User: Which surface does this antibody Fv cover on large ribosomal subunit protein uL30 from Actinomycetes?

Target: MSQLKITQVRSTIGARWKQRESLRTLGLRRIRHSVIREDNPQTRGLIAVVSHLVEVAPADASSAGTGGSKK

Starting Fv: VH: QVQLVQSGAEVKKPGSSVKVSCKASGGKFLIYNVHWVRQAPGQGLEWMGEIDPIRGTADYNQRFKGRVTITADESTSTAYMELSSLRSEDTAVYYCARGPTSEIVNLPGIWGQGTLVTVSS VL: DIVMTQTPLSLSVTPGQPASISCRSSQSLLAYDGSNALHWYLQKPGQSPQLLIYEASNRLSGVPDRFSGSGSGTDFTLKISRVEAEDVGVYYCMQNGGPQATFGQGTKLEIK

This is the structural model for those sequences.
Amino acid sequence: MSQLKITQVRSTIGARWKQRESLRTLGLRRIRHSVIREDNPQTRGLIAVVSHLVEVAPADASSAGTGGSKK
Amino acid sequence: QVQLVQSGAEVKKPGSSVKVSCKASGGKFLIYNVHWVRQAPGQGLEWMGEIDPIRGTADYNQRFKGRVTITADESTSTAYMELSSLRSEDTAVYYCARGPTSEIVNLPGIWGQGTLVTVSS
Amino acid sequence: DIVMTQTPLSLSVTPGQPASISCRSSQSLLAYDGSNALHWYLQKPGQSPQLLIYEASNRLSGVPDRFSGSGSGTDFTLKISRVEAEDVGVYYCMQNGGPQATFGQGTKLEIK
């Protein structure tokens, strides 16, 4: 199964009830904190509710140094 | 078996820079934040900053802002910490650390062996 | 910065007896989901630090069950129900609830 790294990048200030519930279900607790979740329709549905509060990246690199490069 | 192996001890003069490397083996590199923590002789732990290798973003302890640069090279599974304008007060053991499991990616959980940096004239 | 204050700074314990270490934060570490951004580390003599307890009360796998963490908000406690010789070292609390992580000053545990 493919995995995602989901990082909360904005605070929950002003977030609506459904947005807060989606963050809780994802396990996101604080700004700048991340979780690893399987890439499946349920997870994508939760992300869609909070897409403006999170950043999502593939986390499928299982071996060292095979992902994209930075710098 | 995840292992973080750091570069060797260094002796530096005041005003110079040091760059410590931290190579991860035996696991995924990208999902874990890598932290840098230092410990002066006989003193406690001081968090210096962290990097998220996927996002390429680093966050720093404000006490070091302007002197510390933290980077990661995904192709070599290596994180780096560079401290510039060294002073004698920067003499310390410098540790890297990453999360212990994929469910705990944000914490310093698995630690490198430490790198002694001595700053003396 | 969130200031982390540990008490006591030094503790001498007879083997087999309990030990208790307090950590207080200058701001609440309670997240909106009810978890606390407070963690406990041990640095044994001559070793790198090791994580013991994360999010106030969760033992990391492999940590003996004589270690327990409790507390919420600003006041946290690490307890060792029966101290053993291998438990000697310096214990640190650490928070990652604020913009910058911070450690407490450390509590040195010795055997009497």
């Amino acid at each position: 199964m493919s995995q995602l790294k989901i990082t909360q990048v904005r605070s929950t200030i002003g977030a609506r009830w459904k947005q807060r519930e989606s963050l809780r279900t994802l396990g996101l607790r604080r700004i700048r904190h991340s979780v690893i979740r399987e890439d499946n329709p349920q997870t994508r549905g939760l992300i869609a509710v909070v897409s403006h509060l999170v950043e999502v990246a593939p986390a499928d690199a299982s071996s060292a140094g095979t992902g994209g490069s930075k710098k | 078996q995840v292992q973080l192996v750091q570069s060797g001890a260094e002796v530096k003069k005041p005003g110079s820079s040091v760059k410590v490397s931290c190579k991860a083996s035996g696991g995924k590199f990208l999902i874990y934040n890598v932290h840098w923590v230092r410990q002066a002789p006989g003193q406690g732990l001081e968090w210096m900053g962290e990097i998220d290798p996927i996002r390429g973003t680093a966050d720093y302890n404000q006490r070091f802002k302007g002197r510390v640069t933290i980077t990661a090279d995904e192709s070599t599974s290596t994180a780096y910490m560079e401290l510039s304008s060294l002073r004698s007060e920067d003499t310390a053991v410098y540790y890297c650390a990453r999360g212990p499991t994929s469910e705990i990616v944000n914490l310093p959980g698995i630690w490198g062996q430490g790198t002694l940096v001595t700053v003396s004239s | 910065d969130i200031v982390m204050t540990q008490t006591p700074l030094s503790l001498s314990v007879t083997p087999g007896q309990p030990a208790s270490i307090s950590c207080r934060s200058s701001q609440s570490l309670l997240a909106y989901d009810g978890s606390n951004a407070l963690h406990w580390y041990l640095q044994k003599p001559g070793q790198s630090p090791q994580l013991l307890i994360y999010e106030a009360s969760n033992r990391l796998s492999g940590v003996p069950d004589r270690f327990s963490g409790s507390g919420s908000g600003t006041d946290f406690t690490l307890k060792i129900s029966r101290v053993e010789a291998e438990d000697v070292g310096v214990y640190y609390c650490m928070q990652n609830g604020g913009p910058q992580a911070t450690f407490g000053q450390g509590t040195k545990l010795e055997i009497k």

Advisor: It covers a face of beta strands and an adjoining arginine-rich loop. VH lies over target K5, S34 and I36, while VL meets R29 and R30. The structures and outcomes here are computed predictions, with no binding measurements behind them. Binder residues carry VH or VL, and unprefixed residues are the target's. Numbering runs sequentially along each chain.

User: Round 1 pairs VH P53L with VH N106F. What happens?

Advisor: The proline grazes K70, while the asparagine touches H33 and hydrogen-bonds to the S34 backbone. The modelled interaction gets weaker. No reliable pose emerges, so contacts cannot explain the loss.

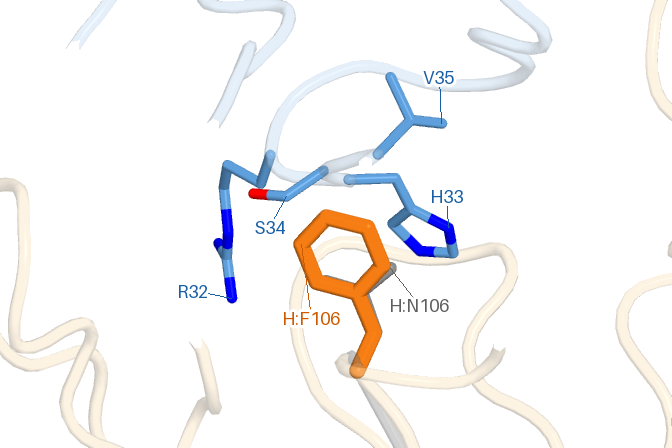
VH N106F overlaid on the earlier pose near R32 to V35, with the old side chain gray, the new one orange and target residues blue. Throughout, dashed lines are the polar contacts of just the one model drawn; the discussion ignores those that don't recur across predictions.

User: And VH N106F alone?

Advisor: Replacing that same asparagine makes the modelled interaction stronger, and this becomes the baseline. Phenylalanine rests against H33 without the S34 bond, while VL Y32 gains contact with R20 and a hydrogen bond to the R24 backbone. Those gains may outweigh the loss, and VH P53L looks responsible for round 1.

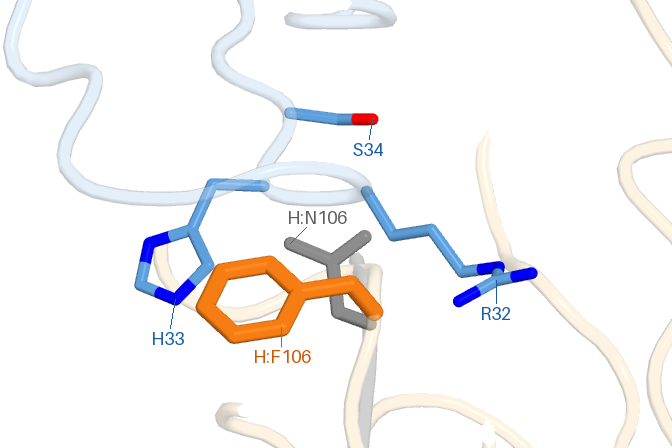
VH N106F beside R32, H33 and S34.

User: What about VH I54Y?

Advisor: The isoleucine lies against K5 and A59. With tyrosine, the modelled interaction is much weaker and the pose uncertain. The ring may be too bulky here.

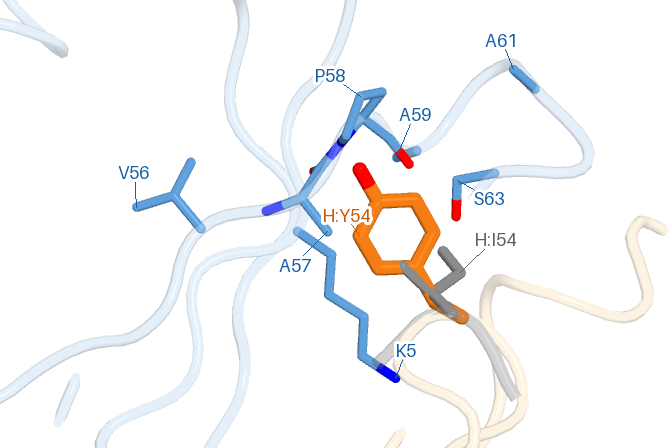
VH I54Y overlaid on the earlier pose near K5, A57 and A59.

User: Round 4 tries VH D52N.

Advisor: The aspartate forms a salt bridge with K5. The modelled interaction weakens sharply, leaving no dependable pose. Asparagine is similar in size but neutral, which suggests the charge matters.

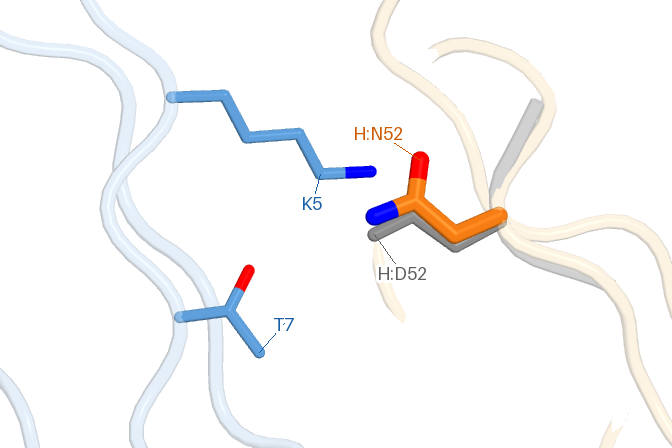
VH D52N overlaid on the earlier pose near K5 and T7.

User: How does VH L30K fare with VH I54Y?

Advisor: The leucine brushes K5 and A61, and the isoleucine contacts K5 and A59. The modelled interaction gets far weaker, with no settled placement. The tyrosine alone does likewise, so this says little about lysine.

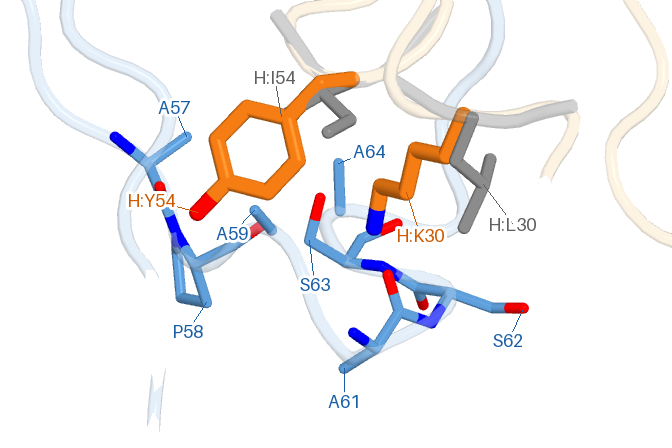
VH I54Y and VH L30K overlaid on the earlier pose near A57, A59 and A61.

User: And VH L30R with VL G98T?

Advisor: The leucine only skims K5 and A61, as the glycine does R32. The modelled interaction strengthens, and both mutations join the baseline. Arginine lies along A59, D60 and A61, hydrogen-bonding to the P58 and D60 backbones. Threonine finds no consistent contact, so arginine is the likelier contributor, though neither is tested alone.

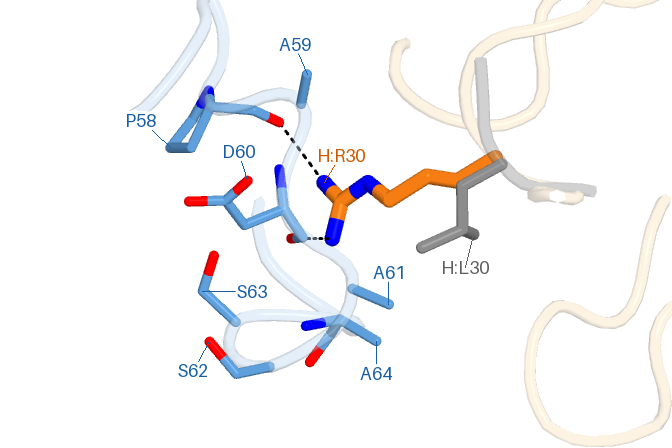
VH L30R beside the target stretch from P58 to A64.

User: Round 7 combines VH I31L and VL N36L.

Advisor: The isoleucine touches I36 and A59, with its backbone bonded to K5, while the asparagine has no lasting target contact. The result is a weaker modelled interaction. VH L31 keeps those contacts and VL L36 grazes R30, leaving the decline unexplained.

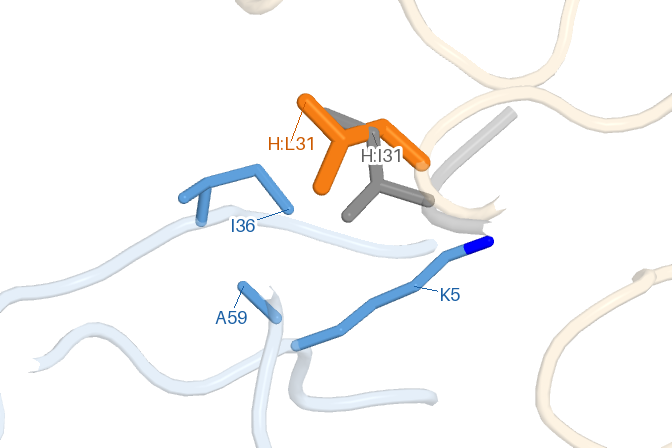
VH I31L among K5, I36 and A59.

User: What does VH R30K do?

Advisor: The arginine bonds to the P58 and D60 backbones. Lysine weakens the modelled interaction. It keeps the D60 bond but loses P58 and A61, suggesting that arginine's broad, multi-donor tip offers more than charge alone.

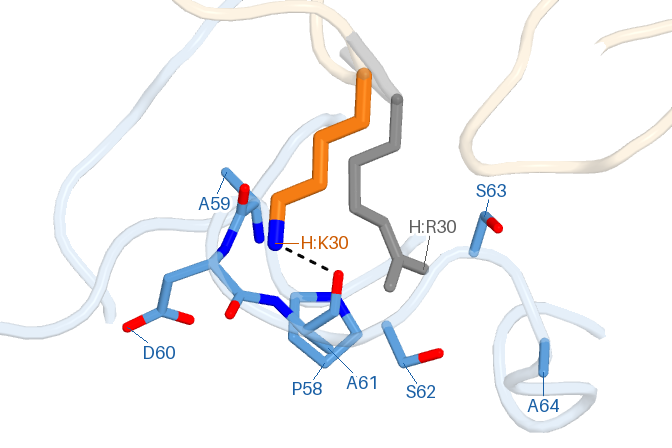
VH R30K near P58, D60 and A61.

User: Next come VH V105Y and VL G97Q.

Advisor: The valine sits against S34 and I36, and the glycine lightly touches R30. The modelled interaction becomes much weaker, without a trustworthy pose. Either larger side chain could crowd the interface.

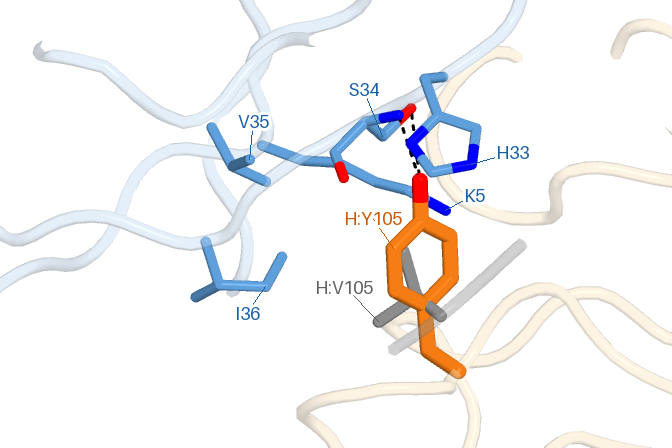
VH V105Y near S34 and I36.

User: And VL E55V?

Advisor: This glutamate makes a salt bridge with R29. Without it, the modelled interaction is far weaker and the Fv cannot be placed reliably. Losing the charge pair is the likely cause.

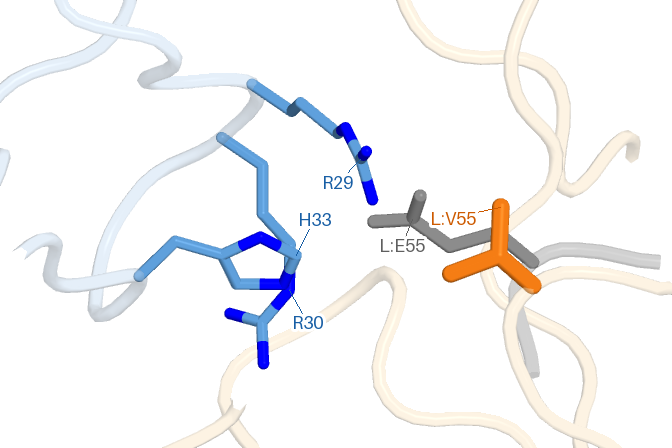
VL E55V near R29, R30 and H33.

User: Round 11 is VH I54M.

Advisor: In this baseline the isoleucine leans on K5. The modelled interaction gets weaker. Methionine touches K5 and A57, but VH R30 loses its hold on D60, so the longer side chain may disturb its neighbour.

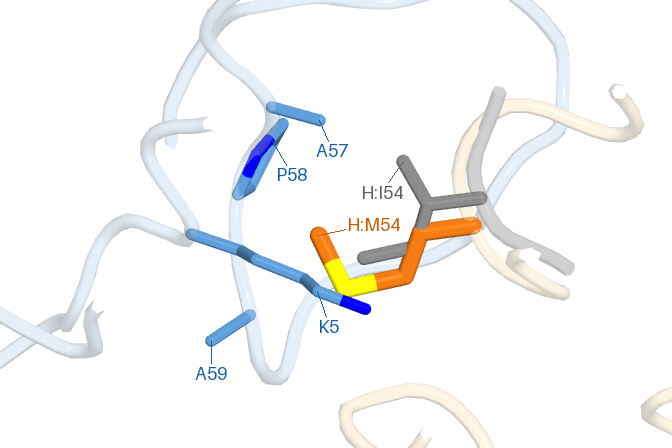
VH I54M beside K5 and A57.

User: What about VH I31L with VL Y32M?

Advisor: The isoleucine contacts K5, I36 and A59. The tyrosine touches T12, R20 and R29 and hydrogen-bonds to the R24 and L28 backbones. A much weaker modelled interaction follows, with no clear pose. Methionine lacks the ring and hydroxyl, a plausible cost, though the leucine may share responsibility.

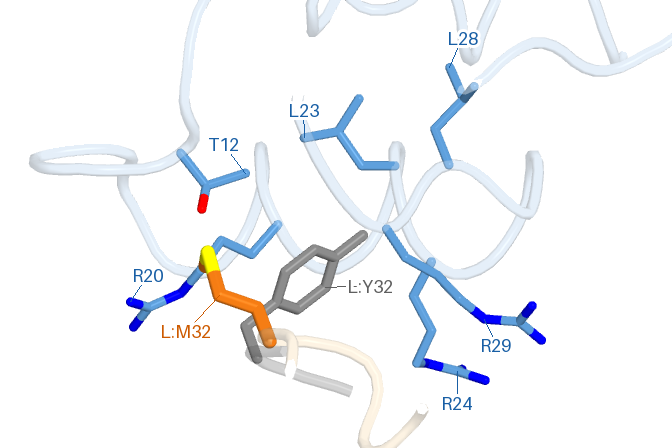
VL Y32M overlaid on the earlier pose near R20, R24, L28 and R29.

User: And VL S35D?

Advisor: The serine hydrogen-bonds to R29. Aspartate leaves the modelled interaction weaker, despite forming a salt bridge there, and VL Y32 loses contact with R20. With VL D33 and VL E55 already around R29, another acid may crowd like charges together.

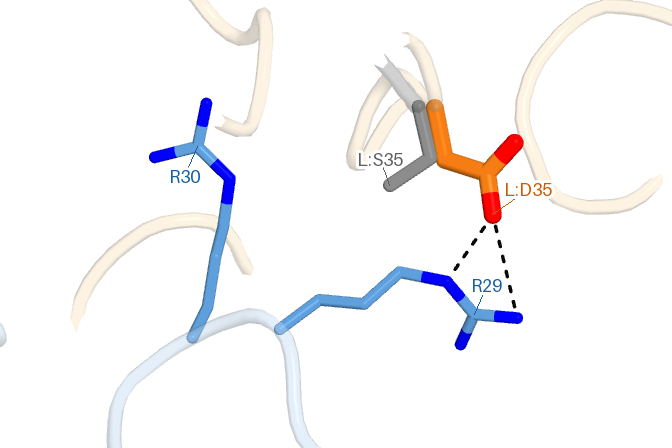
VL S35D beside R29 and R30.

User: Round 14 pairs VH F106N with VL A31Y.

Advisor: The phenylalanine rests on H33, and the alanine scarcely reaches R29 and R30. The modelled interaction gets much stronger, and both mutations enter the baseline. Asparagine restores the S34 backbone bond, while tyrosine lies against both arginines, which suit an aromatic ring. Since round 2 favors phenylalanine, tyrosine plausibly drives the gain, but it is not isolated.

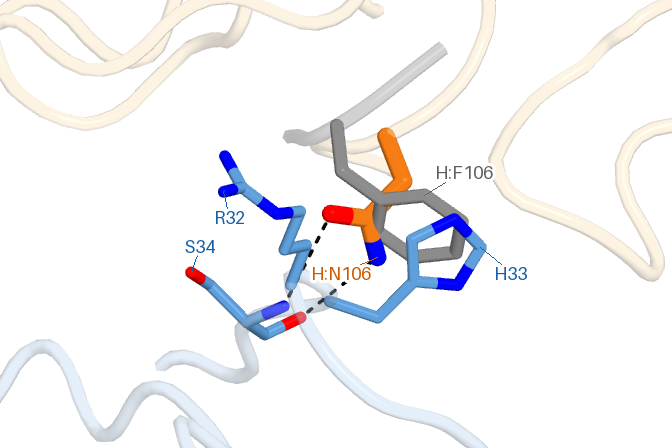
VH F106N beside R32, H33 and S34.

User: How about VH I31L with VH N106F?

Advisor: The isoleucine touches I36 and A59, and the asparagine contacts H33 and S34. Here the modelled interaction weakens greatly. Leucine gains a backbone bond to K5 but loses I36, and phenylalanine gives up the S34 bond. Either loss could matter, and phenylalanine's value may depend on its surroundings.

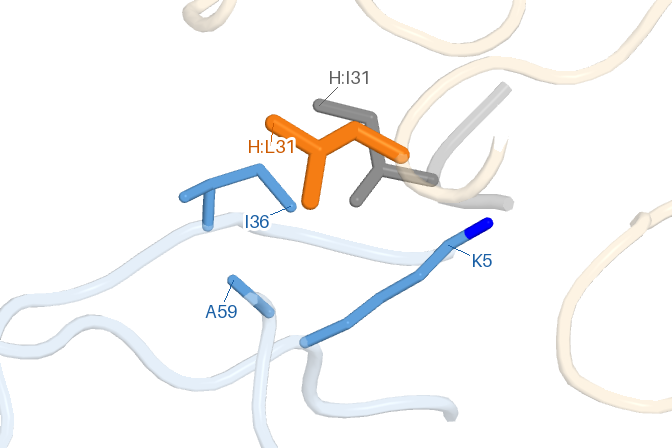
VH I31L near K5, I36 and A59.

User: And VH R30H with VL E55R?

Advisor: The arginine spans P58 to A61, and the glutamate pairs with R29. The modelled interaction is far weaker. Histidine reaches only A59, while the new VL arginine puts positive charge beside R29. Repulsion and shorter reach may both contribute.

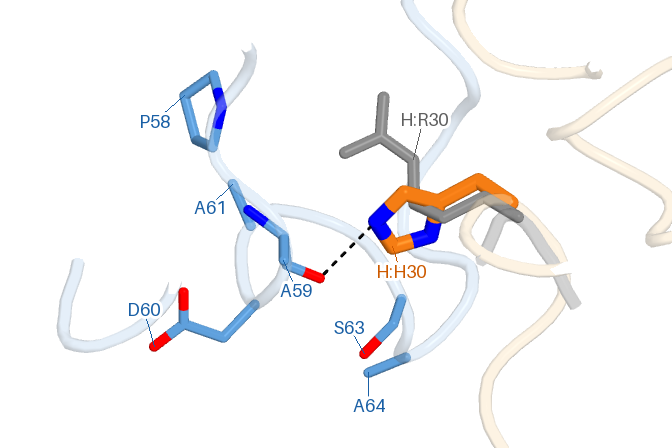
VH R30H near P58, A59, D60 and A61.

User: Round 17 tries VH R30D with VH I31E.

Advisor: The arginine contacts K5 and P58 to A61, and the isoleucine covers I36 and A59. The pair makes the modelled interaction much weaker, with no credible pose. Aspartate cannot replace arginine's hydrogen-bond donors, and glutamate probably suits the nonpolar patch poorly, but their effects are not separated.

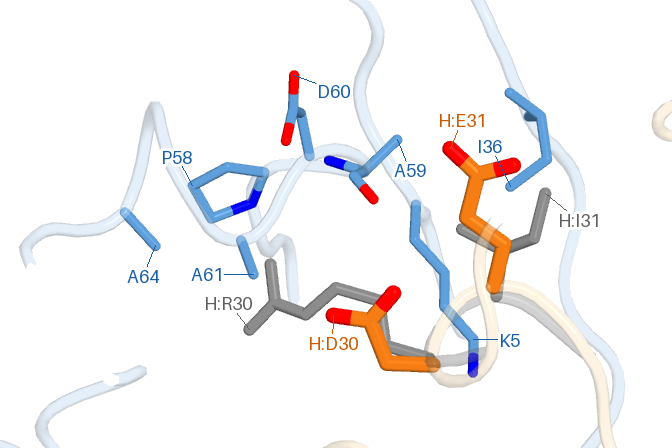
VH R30D and VH I31E overlaid on the earlier pose near K5, I36, A59 and D60.

User: Which design comes out best overall?

Advisor: The round 14 baseline, whose modelled interaction is much stronger than the start's. It carries VH L30R, VL A31Y and VL G98T, with VH N106 restored.

Its sequence: VH: QVQLVQSGAEVKKPGSSVKVSCKASGGKFRIYNVHWVRQAPGQGLEWMGEIDPIRGTADYNQRFKGRVTITADESTSTAYMELSSLRSEDTAVYYCARGPTSEIVNLPGIWGQGTLVTVSS VL: DIVMTQTPLSLSVTPGQPASISCRSSQSLLYYDGSNALHWYLQKPGQSPQLLIYEASNRLSGVPDRFSGSGSGTDFTLKISRVEAEDVGVYYCMQNGTPQATFGQGTKLEIK

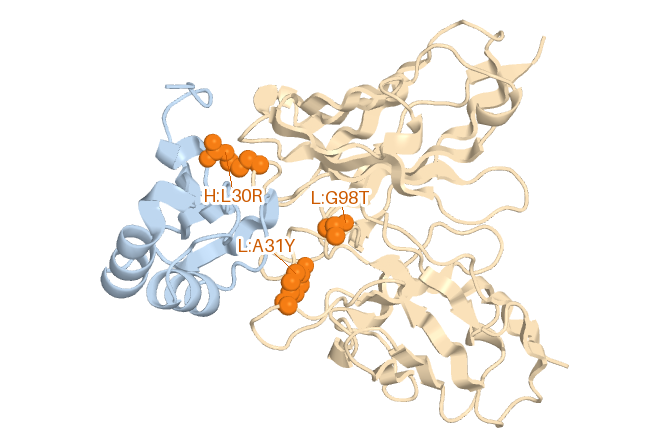
The whole final complex, with the target pale blue, the binder pale orange and side chains that differ from the start as orange spheres.

User: What does this target want from a binder?

Advisor: The predictions favor acids placed against its basic residues: VH D52 at K5, VH D59 at R32, and VL D33 and VL E55 at R29. Single mutations support VH D52 and VL E55, while the others rest on contacts alone. The favored design also sets tyrosines at VL 31 and 32 against the arginine-rich loop, and arginine at VH 30 along P58 to A61. Branched nonpolar side chains at VH I31, VH I54 and VH V105 cover the strands. VH 106 takes asparagine in that design, though phenylalanine helps in an earlier setting.

The predictions argue against removing the tested salt bridges, adding an acid at VL 35, or lengthening VH 54. They also counsel caution with conservative swaps: lysine falls short of arginine at VH 30, and every pair containing VH I31L weakens the modelled interaction.